Researcher: How does a nanobody grip a small protein whose greasy patches lie among acidic side chains? That is the problem posed by this acyl carrier protein from Pseudonocardiaceae.

The target sequence is: MDTDRIRETIIGFLRQVDGVPEHPSTEATFDELGVDSMSTMDLLLLVEKEFGIEIPDDRLPTITTVDRMVDFVASADQEARK

The starting nanobody is: EVQLQASGGGLVQAGGSLRLSCAASGSEFGIVSMAWYRQSPGKERELVAKSRLGRITYADSVKGRFTISNDAAKNTVDLQMNSLKPEDTAVYYCNAVALFIPGGQLEVENVWGQGTQVTVSS

Computed backbone of the complex, before any changes:
């Protein structure tokens, strides 16, 4: 799957969170964007459902920005599509 | 920091029931998953039941007999164990994976409760 499509999908989910701008920085942490723990859980659920993946719990601390989430999804999607 | 308090173990006759309870406490956090594991002497710890982001998983050996349930208002997870068998005898451990709130770094904590002994006599 195209990383630009992955990025736009994740940004679309983020726009549903109250207070997140139309064009959020992809390098800002979710905390810096004002996304709380519960909204972060909702984002994780949407991403796992949309891309058919499961993010390992030990990888969650590294997935702190849109860019990092895109990188994880792109690599996991590549493995899952076998 | 999240802490887990487990309770509800004991001795019961085969065919009987027990309910285990686990309560999470600490600073503001989101819970990714809560689970029950068990360990018999000389064996590796095994998953019994897990609730992760609304998805529930059971070990094949307990399907239809055990039920995991959450109470988000109380941050508790319970394991209702019915139709108990001697092979269910083990120390049962609760586990949680918690996500810390914005205001600090995004952190994930993998937390284990103290074990509670379940003994099923024939």
């Amino acid at each position: 799957m195209d990383t630009d499509r992955i990025r736009e999908t994740i940004i679309g989910f983020l726009r549903q969170v109250d207070g997140v701008p139309e064009h959020p920085s992809t390098e800002a942490t979710f905390d810096e964007l004002g996304v709380d723990s519960m909204s972060t859980m909702d984002l994780l659920l949407l991403v796992e459902k949309e891309f058919g993946i499961e993010i390992p719990d030990d990888r969650l601390p590294t997935i702190t920005t849109v860019d990092r989430m895109v990188d994880f999804v792109a690599s996991a999607d590549q493995e899952a599509r076998k | 920091e999240v802490q887990l308090q487990a309770s509800g173990g004991g001795l019961v006759q085969a065919g009987g029931s027990l309910r285990l309870s686990c309560a999470a406490s600490g600073s503001e956090f989101g819970i990714v998953s809560m689970a029950w594991y068990r360990q018999s002497p000389g064996k590796e710890r095994e998953l019994v039941a897990k609730s992760r982001l609304g998805r529930i998983t059971y070990a094949d050996s307990v399907k239809g007999r055990f039920t995991i349930s959450n109470d988000a208002a109380k941050n508790t997870v319970d394991l209702q164990m019915n139709s108990l068998k001697p092979e269910d005898t083990a120390v049962y451990y609760c586990n949680a994976v918690a996500l810390f709130i914005p205001g600090g770094q995004l952190e994930v904590e993998n937390v284990w409760g103290q074990g509670t002994q379940v003994t099923v006599s024939s």

Modeller: Numbering runs sequentially along each chain, without an antibody scheme. All structures and binding outcomes here are computational estimates, and none has been measured. The starting design has no reliably predicted position on the target.

Researcher: What is your verdict on V97Y+I101V in CDR3: a help, a hindrance, or neither for binding?

Modeller: Neither, by prediction. Adding a ring at 97 and trimming 101 leaves the placement uncertain, so there are no contacts to interpret. The starting design remains the current lead.

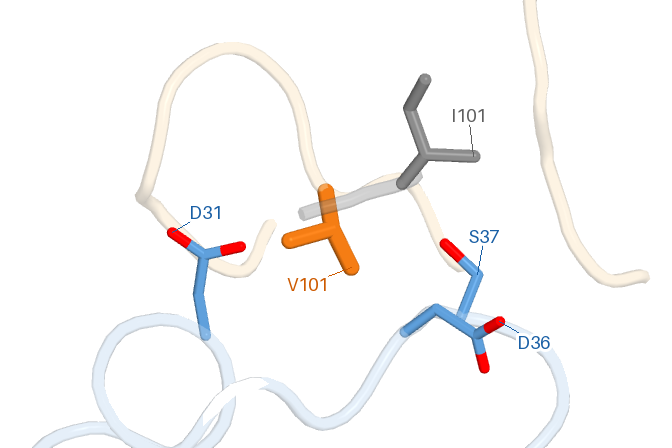
I101V near target D31, D36 and S37, with the old side chain gray, the new one orange and target residues blue. Only one of the repeated predictions is pictured each time, with dashes for its possible hydrogen bonds; the discussion ignores those that don't recur across predictions.

Researcher: Does I101V+G103R favour or disfavour binding?

Modeller: It favours predicted binding and becomes the current lead. A defined complex emerges, with binder V101 against target D31, D36, S37 and T40 and its backbone hydrogen-bonded to S37. Binder R103 only grazes target D31, though its positive charge may suit the acidic surface. Neither mutation appears alone, so they share the credit.

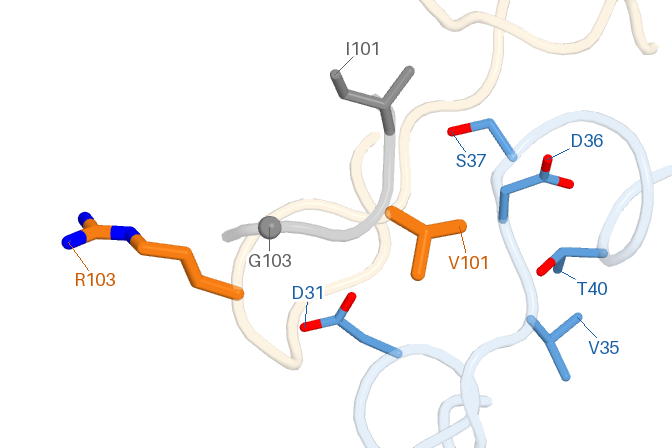
I101V+G103R with target D31, V35, D36, S37 and T40.

Researcher: Say what L99F does to the interaction.

Modeller: It is predicted to loosen it, and is dropped. Leucine in this CDR3 position rests on target S37 and T40, whereas with phenylalanine the nanobody has no dependable placement. A rigid ring may fit poorly against that helix.

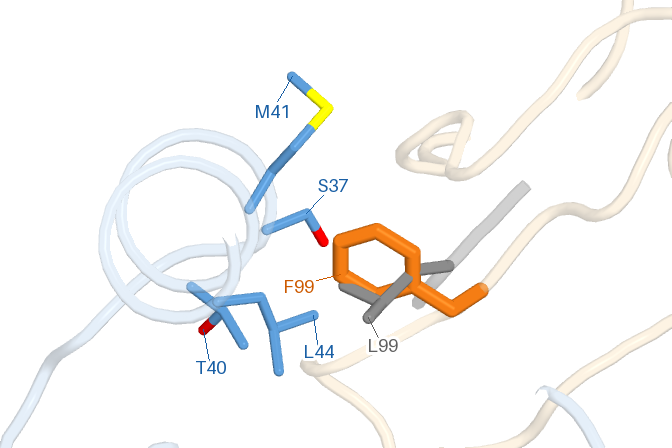
L99F with target S37, T40, M41 and L44.

Researcher: True or false: E107L and the current lead bind about equally.

Modeller: False; the variant is predicted to bind far better, and becomes the current lead. Neither side chain at this CDR3 position keeps a steady target contact. Elsewhere, binder E28 gains hydrogen bonds to target S37 despite approaching the like-charged D36, and binder V101 leaves target D31. Removing a negative charge may ease repulsion or reshape the loop, but that is inference.

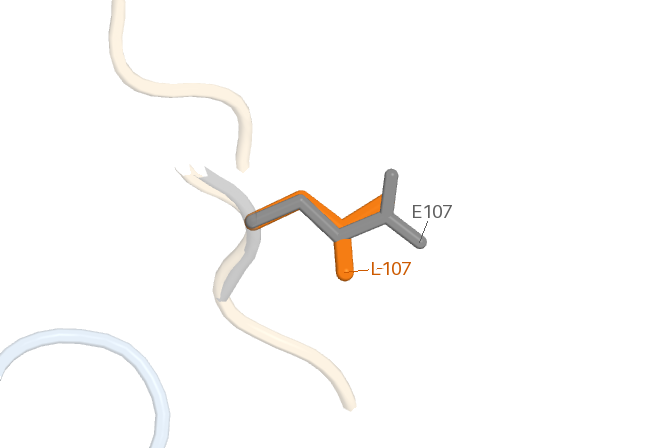
E107L, with no target residue close enough to draw.

Researcher: Is R55Y an improvement over the current lead?

Modeller: No, it is a predicted step backward. This CDR2 arginine forms a salt bridge with target E54, while tyrosine merely brushes target K49. A neutral ring seems a poor match for that acidic edge, and R55 stays.

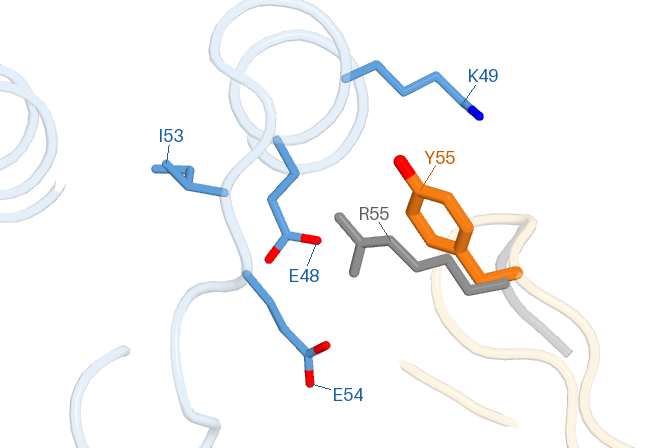
R55Y with target E48, K49, I53 and E54.

Researcher: Is L53F a help or a hindrance?

Modeller: A large predicted hindrance, so L53 stays. In CDR2, leucine sits on the hydrophobic target residues M41, L44 and L45. Phenylalanine keeps these and reaches target E48, and binder V101 regains target D31, but binder E28 loses its hydrogen bonds to target S37. The ring may shift the whole nanobody.

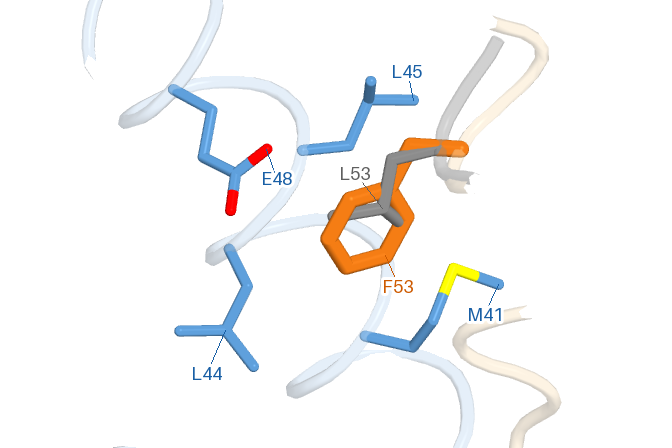
L53F with target M41, L44, L45 and E48.

Researcher: Comment on whether G30D+V97I favours binding.

Modeller: It strongly disfavours predicted binding and is set aside. Binder G30, in CDR1, skims target S37, M38 and M41; aspartate hydrogen-bonds to S37 and lies against M41. Binder I97 presses closer to target D57 than valine does, but binder E28 again loses its bonds to target S37. Another acid here may be costly, though the mutations cannot be separated.

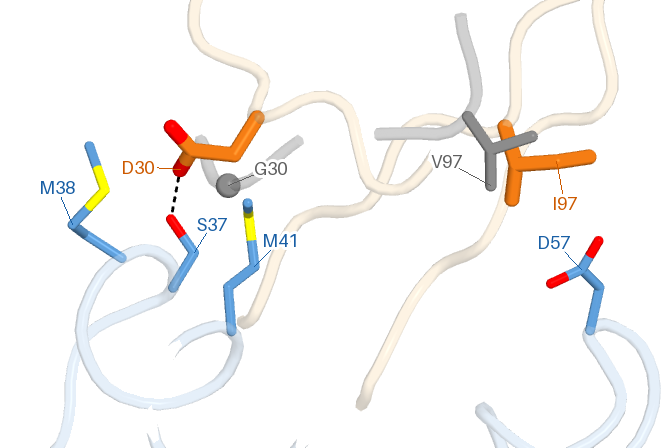
G30D+V97I with target S37, M38, M41 and D57.

Researcher: What does G30Y+P102E do to the interaction?

Modeller: It loosens it greatly in the prediction, so the current lead stands. The light contacts of binder G30 with the target helix and binder P102 with target D31 give way to an uncertain placement. Tyrosine could crowd the helix, or glutamate could repel D31 while removing proline's rigidity.

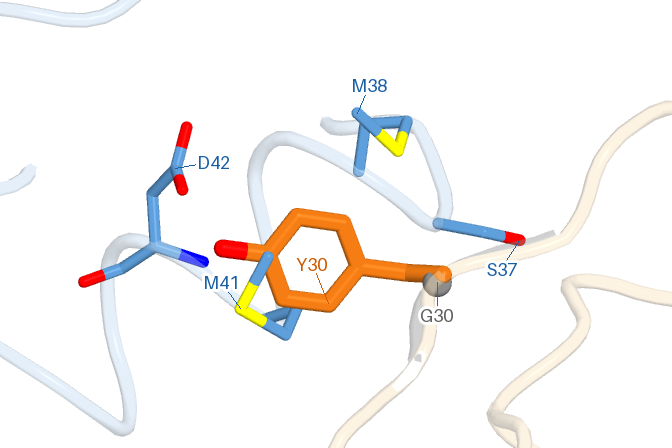
G30Y overlaid on the earlier design's pose, with target S37, M38, M41 and D42.

Researcher: Claim: V101S+G104R binds about as well as the current lead.

Modeller: False; it is predicted to bind far worse and is not kept. Serine retains the backbone bond to target S37 but gives up valine's packing on D36, S37 and T40. Binder R104 retains glycine's backbone bond to target D31 and adds a salt bridge to E32, while binder E28 loses its bonds to target S37. The new charge pair apparently cannot offset the lost packing or glycine flexibility.

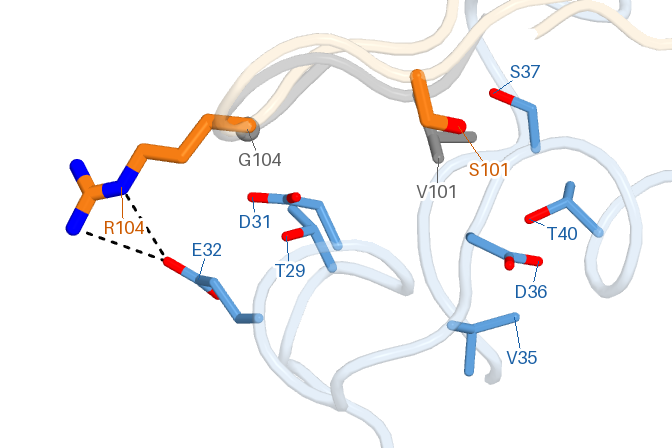
V101S+G104R with target D31, E32, D36, S37 and T40.

Researcher: Does G30A+Q105G improve on the current lead?

Modeller: Yes, it is a predicted improvement and takes over. Binder A30 nestles against target S37, M38 and M41, which glycine only skims, so a methyl group may be the right size. Position 105 stays in slight contact with target D31 and T64. Binder V97 settles on target D57, binder V101 reaches target F30, and binder E28 now bonds to target S37 through its own backbone, no longer close to D36. Either mutation could be responsible.

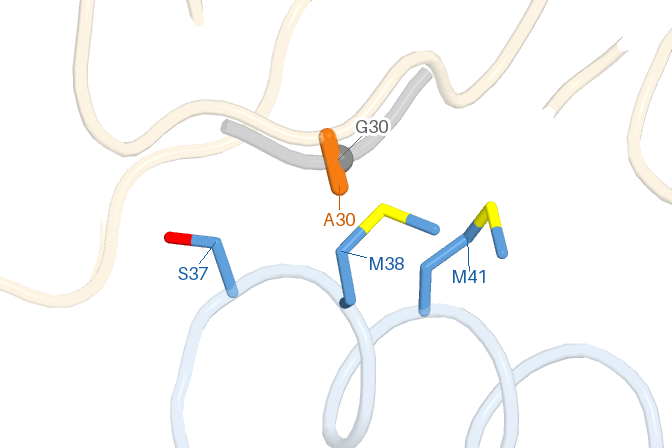
G30A with target S37, M38 and M41.

Researcher: Your verdict on I31A?

Modeller: A predicted help, and the new current lead. Both side chains at this CDR1 position hardly reach target M41. However, binder L99 trades packing on target S37 for a backbone hydrogen bond to it, and gains packing on M41. Less bulk in CDR1 may let CDR3 seat better.

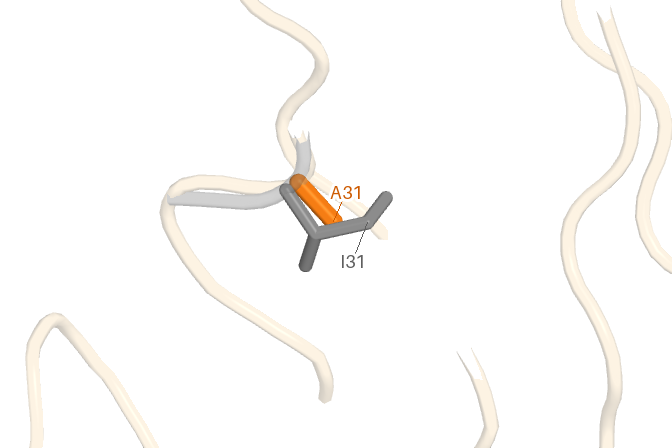
I31A, with no target residue close enough to draw.

Researcher: Does E28D+R55H favour or disfavour binding?

Modeller: It does neither in the prediction, and the current lead stays. Binder D28 preserves the bond to target S37, as a backbone interaction allows. Histidine loses what R55 now makes: salt bridges to target E48 and E54 and a hydrogen bond to the backbone of target I53. The contacts don't explain why this is tolerated, but those bridges are apparently not essential.

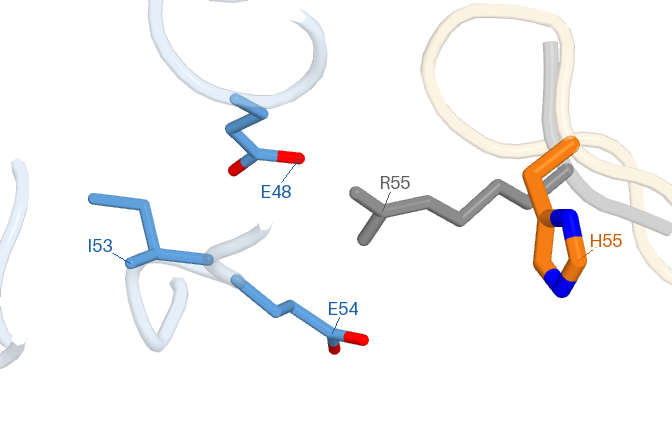
R55H with target E48, I53 and E54.

Researcher: Say what V32I+F100Y does to the interaction.

Modeller: Nothing notable; the predicted interaction holds, and the pair is not adopted. Binder V32, in CDR1, lightly touches target M41 and D57, while isoleucine packs against M41. Either ring at 100 just brushes target S37. Binder V97 leaves target D57 and binder L99 leaves target M41, so gains and losses may cancel.

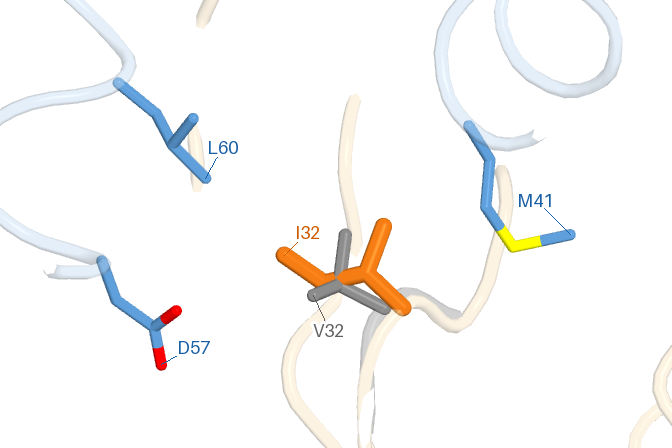
V32I with target M41, D57 and L60.

Researcher: True or false: V97R+L99Y and the current lead bind about equally.

Modeller: False; predicted binding is far worse, and the pair is dropped. Binder V97 rests on target D57, and binder L99 holds target S37, T40 and M41, but the variant cannot be reliably placed. Arginine might seem a natural partner for D57, yet these larger side chains may simply lack room.

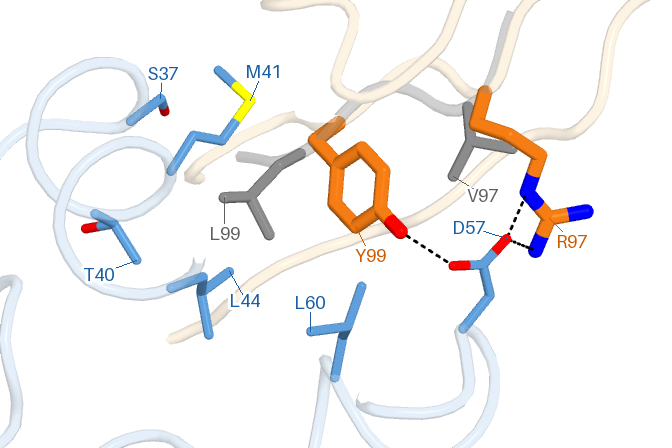
V97R+L99Y with target S37, T40, M41, L44, D57 and L60.

Researcher: Is L99Y+G104S an improvement?

Modeller: No, a large predicted step backward, so the current lead stays. Binder Y99 keeps target T40 but loses M41 and the backbone bond to S37, and binder S104 loses glycine's bond to target D31. New binder contacts with target L60 and P61 evidently don't compensate. Every design with a ring at 99 fares worse, though only L99F isolates that position.

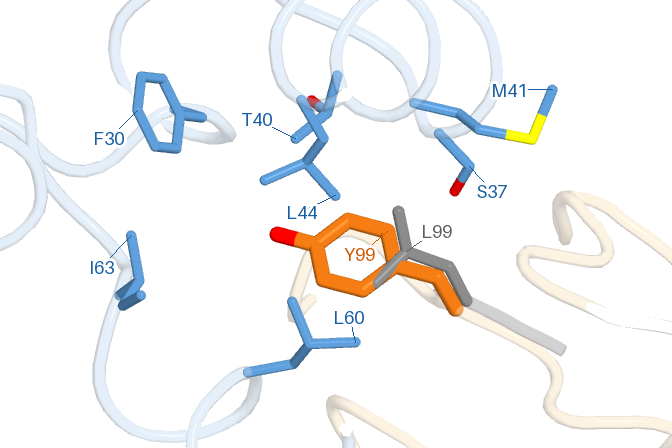
L99Y with target F30, S37, T40, M41, L44, L60 and I63.

Researcher: Would L106F help or hinder?

Modeller: It is predicted to hinder, and L106 stays. This CDR3 leucine covers target L60 and P61, whereas phenylalanine moves to target F30, T40, I63 and T64. Binder L99 loses target M41 and binder V101 loses target F30, suggesting that the ring displaces its neighbours.

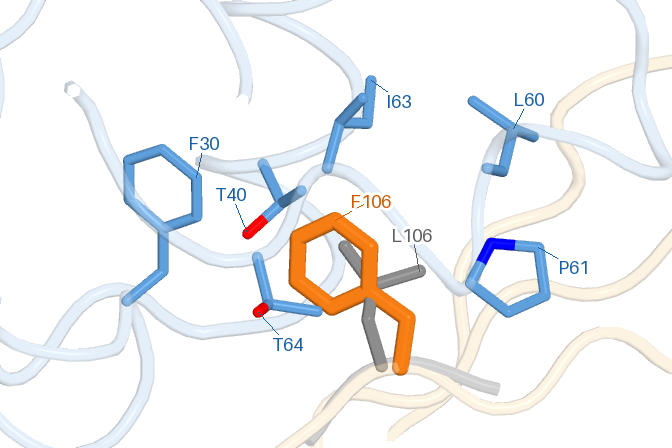
L106F with target F30, T40, L60, P61, I63 and T64.

Researcher: Comment on whether R52F favours binding.

Modeller: It strongly disfavours predicted binding, so R52 stays. This CDR2 arginine forms salt bridges with target E48 and D57 and hydrogen-bonds to the backbone of target I55. Phenylalanine only leans on D57, and binder V97, L99 and G104 lose contacts too. The acidic patch probably needs a positively charged hydrogen-bond donor.

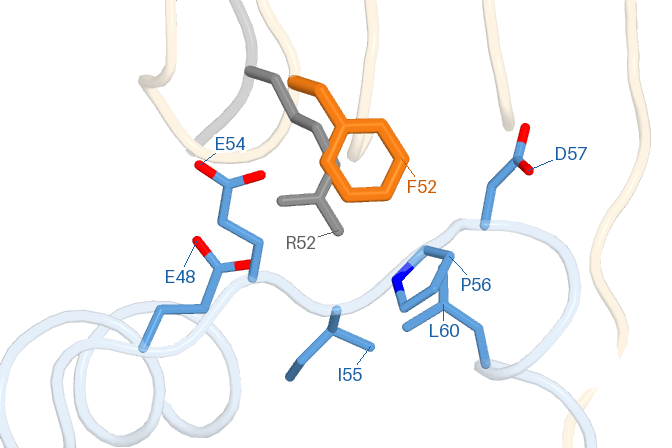
R52F with target E48, E54, I55, P56, D57 and L60.

Researcher: What does V32W do to the interaction?

Modeller: It is predicted to loosen it greatly, and is not kept. Where valine makes only light contact, tryptophan spreads across target M41, L44, E48 and L60 and hydrogen-bonds to D57. But binder L53 loses target L44 and E48, and binder E28 loses its bond to target S37. The large ring seems to wedge other contacts apart.

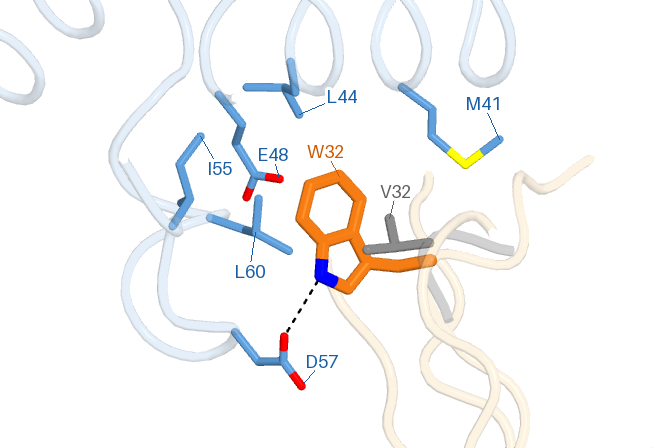
V32W with target M41, L44, E48, I55, D57 and L60.

Researcher: Claim: E28S+F29S binds about as well as the current lead.

Modeller: False; it is predicted to bind far worse and is dropped. Binder S28 loses the backbone bond to target S37, and binder L99 slips from target M41 toward S37. Position 29 only grazes target S37 and M38 either way. Phenylalanine may support CDR1's shape, but the pair leaves the cause open.

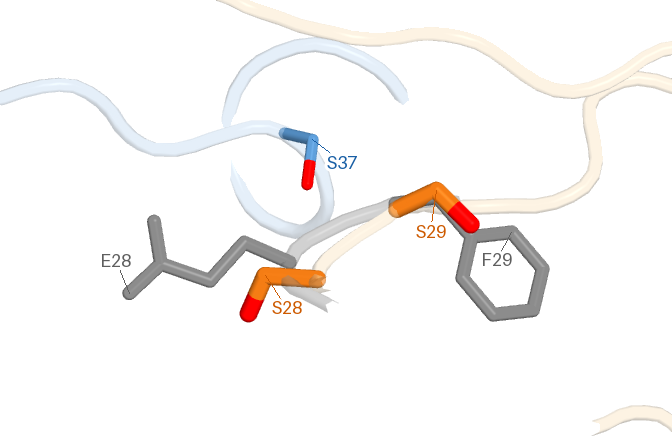
E28S+F29S with target S37.

Researcher: Which design is best overall?

Modeller: The one carrying G30A+I31A+I101V+G103R+Q105G+E107L. It has a confidently modelled interface and is predicted to bind far better than the start.

Its sequence is: EVQLQASGGGLVQAGGSLRLSCAASGSEFAAVSMAWYRQSPGKERELVAKSRLGRITYADSVKGRFTISNDAAKNTVDLQMNSLKPEDTAVYYCNAVALFVPRGGLLVENVWGQGTQVTVSS

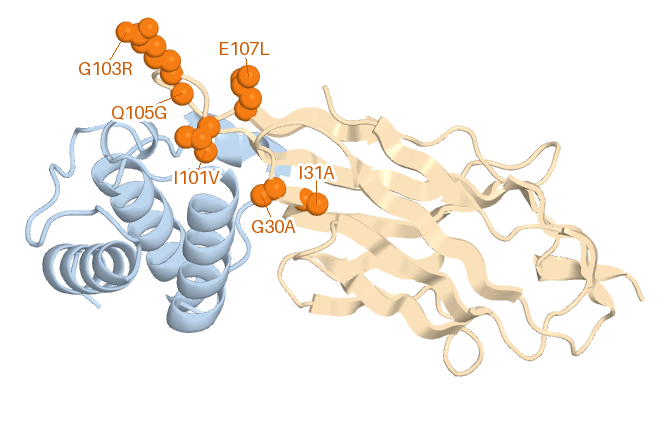
The final complex, with the target pale blue, the binder pale orange and side chains that differ from the start as orange spheres.

Researcher: What does this target want from a binder?

Modeller: The predictions favour modest aliphatic side chains on its hydrophobic surface: binder A30 on target M38 and M41, L53 on M41, L44 and L45, L99 on T40 and M41, V101 on F30 and T40, and L106 and V108 on L60 and P61. Binder V97 rests against target D57. Backbone hydrogen bonds run from binder E28, L99 and V101 to target S37, and from binder G104 to target D31.

At the acidic edge, they favour binder R52 bridging target E48 and D57. Binder R55 pairs with target E48 and E54, although a design with histidine there holds level. With little direct contact, alanine is preferred to isoleucine at binder 31, and leucine to glutamate at 107.

They argue against aromatic replacements at binder 32, 52, 53, 55, 99 and 106. Less certainly, since these come from paired mutations, they discourage new acids at 30 or 102, shrinking 29 or 101 to serine, and replacing G104. A side chain that touches more of this target often costs its neighbours their fit.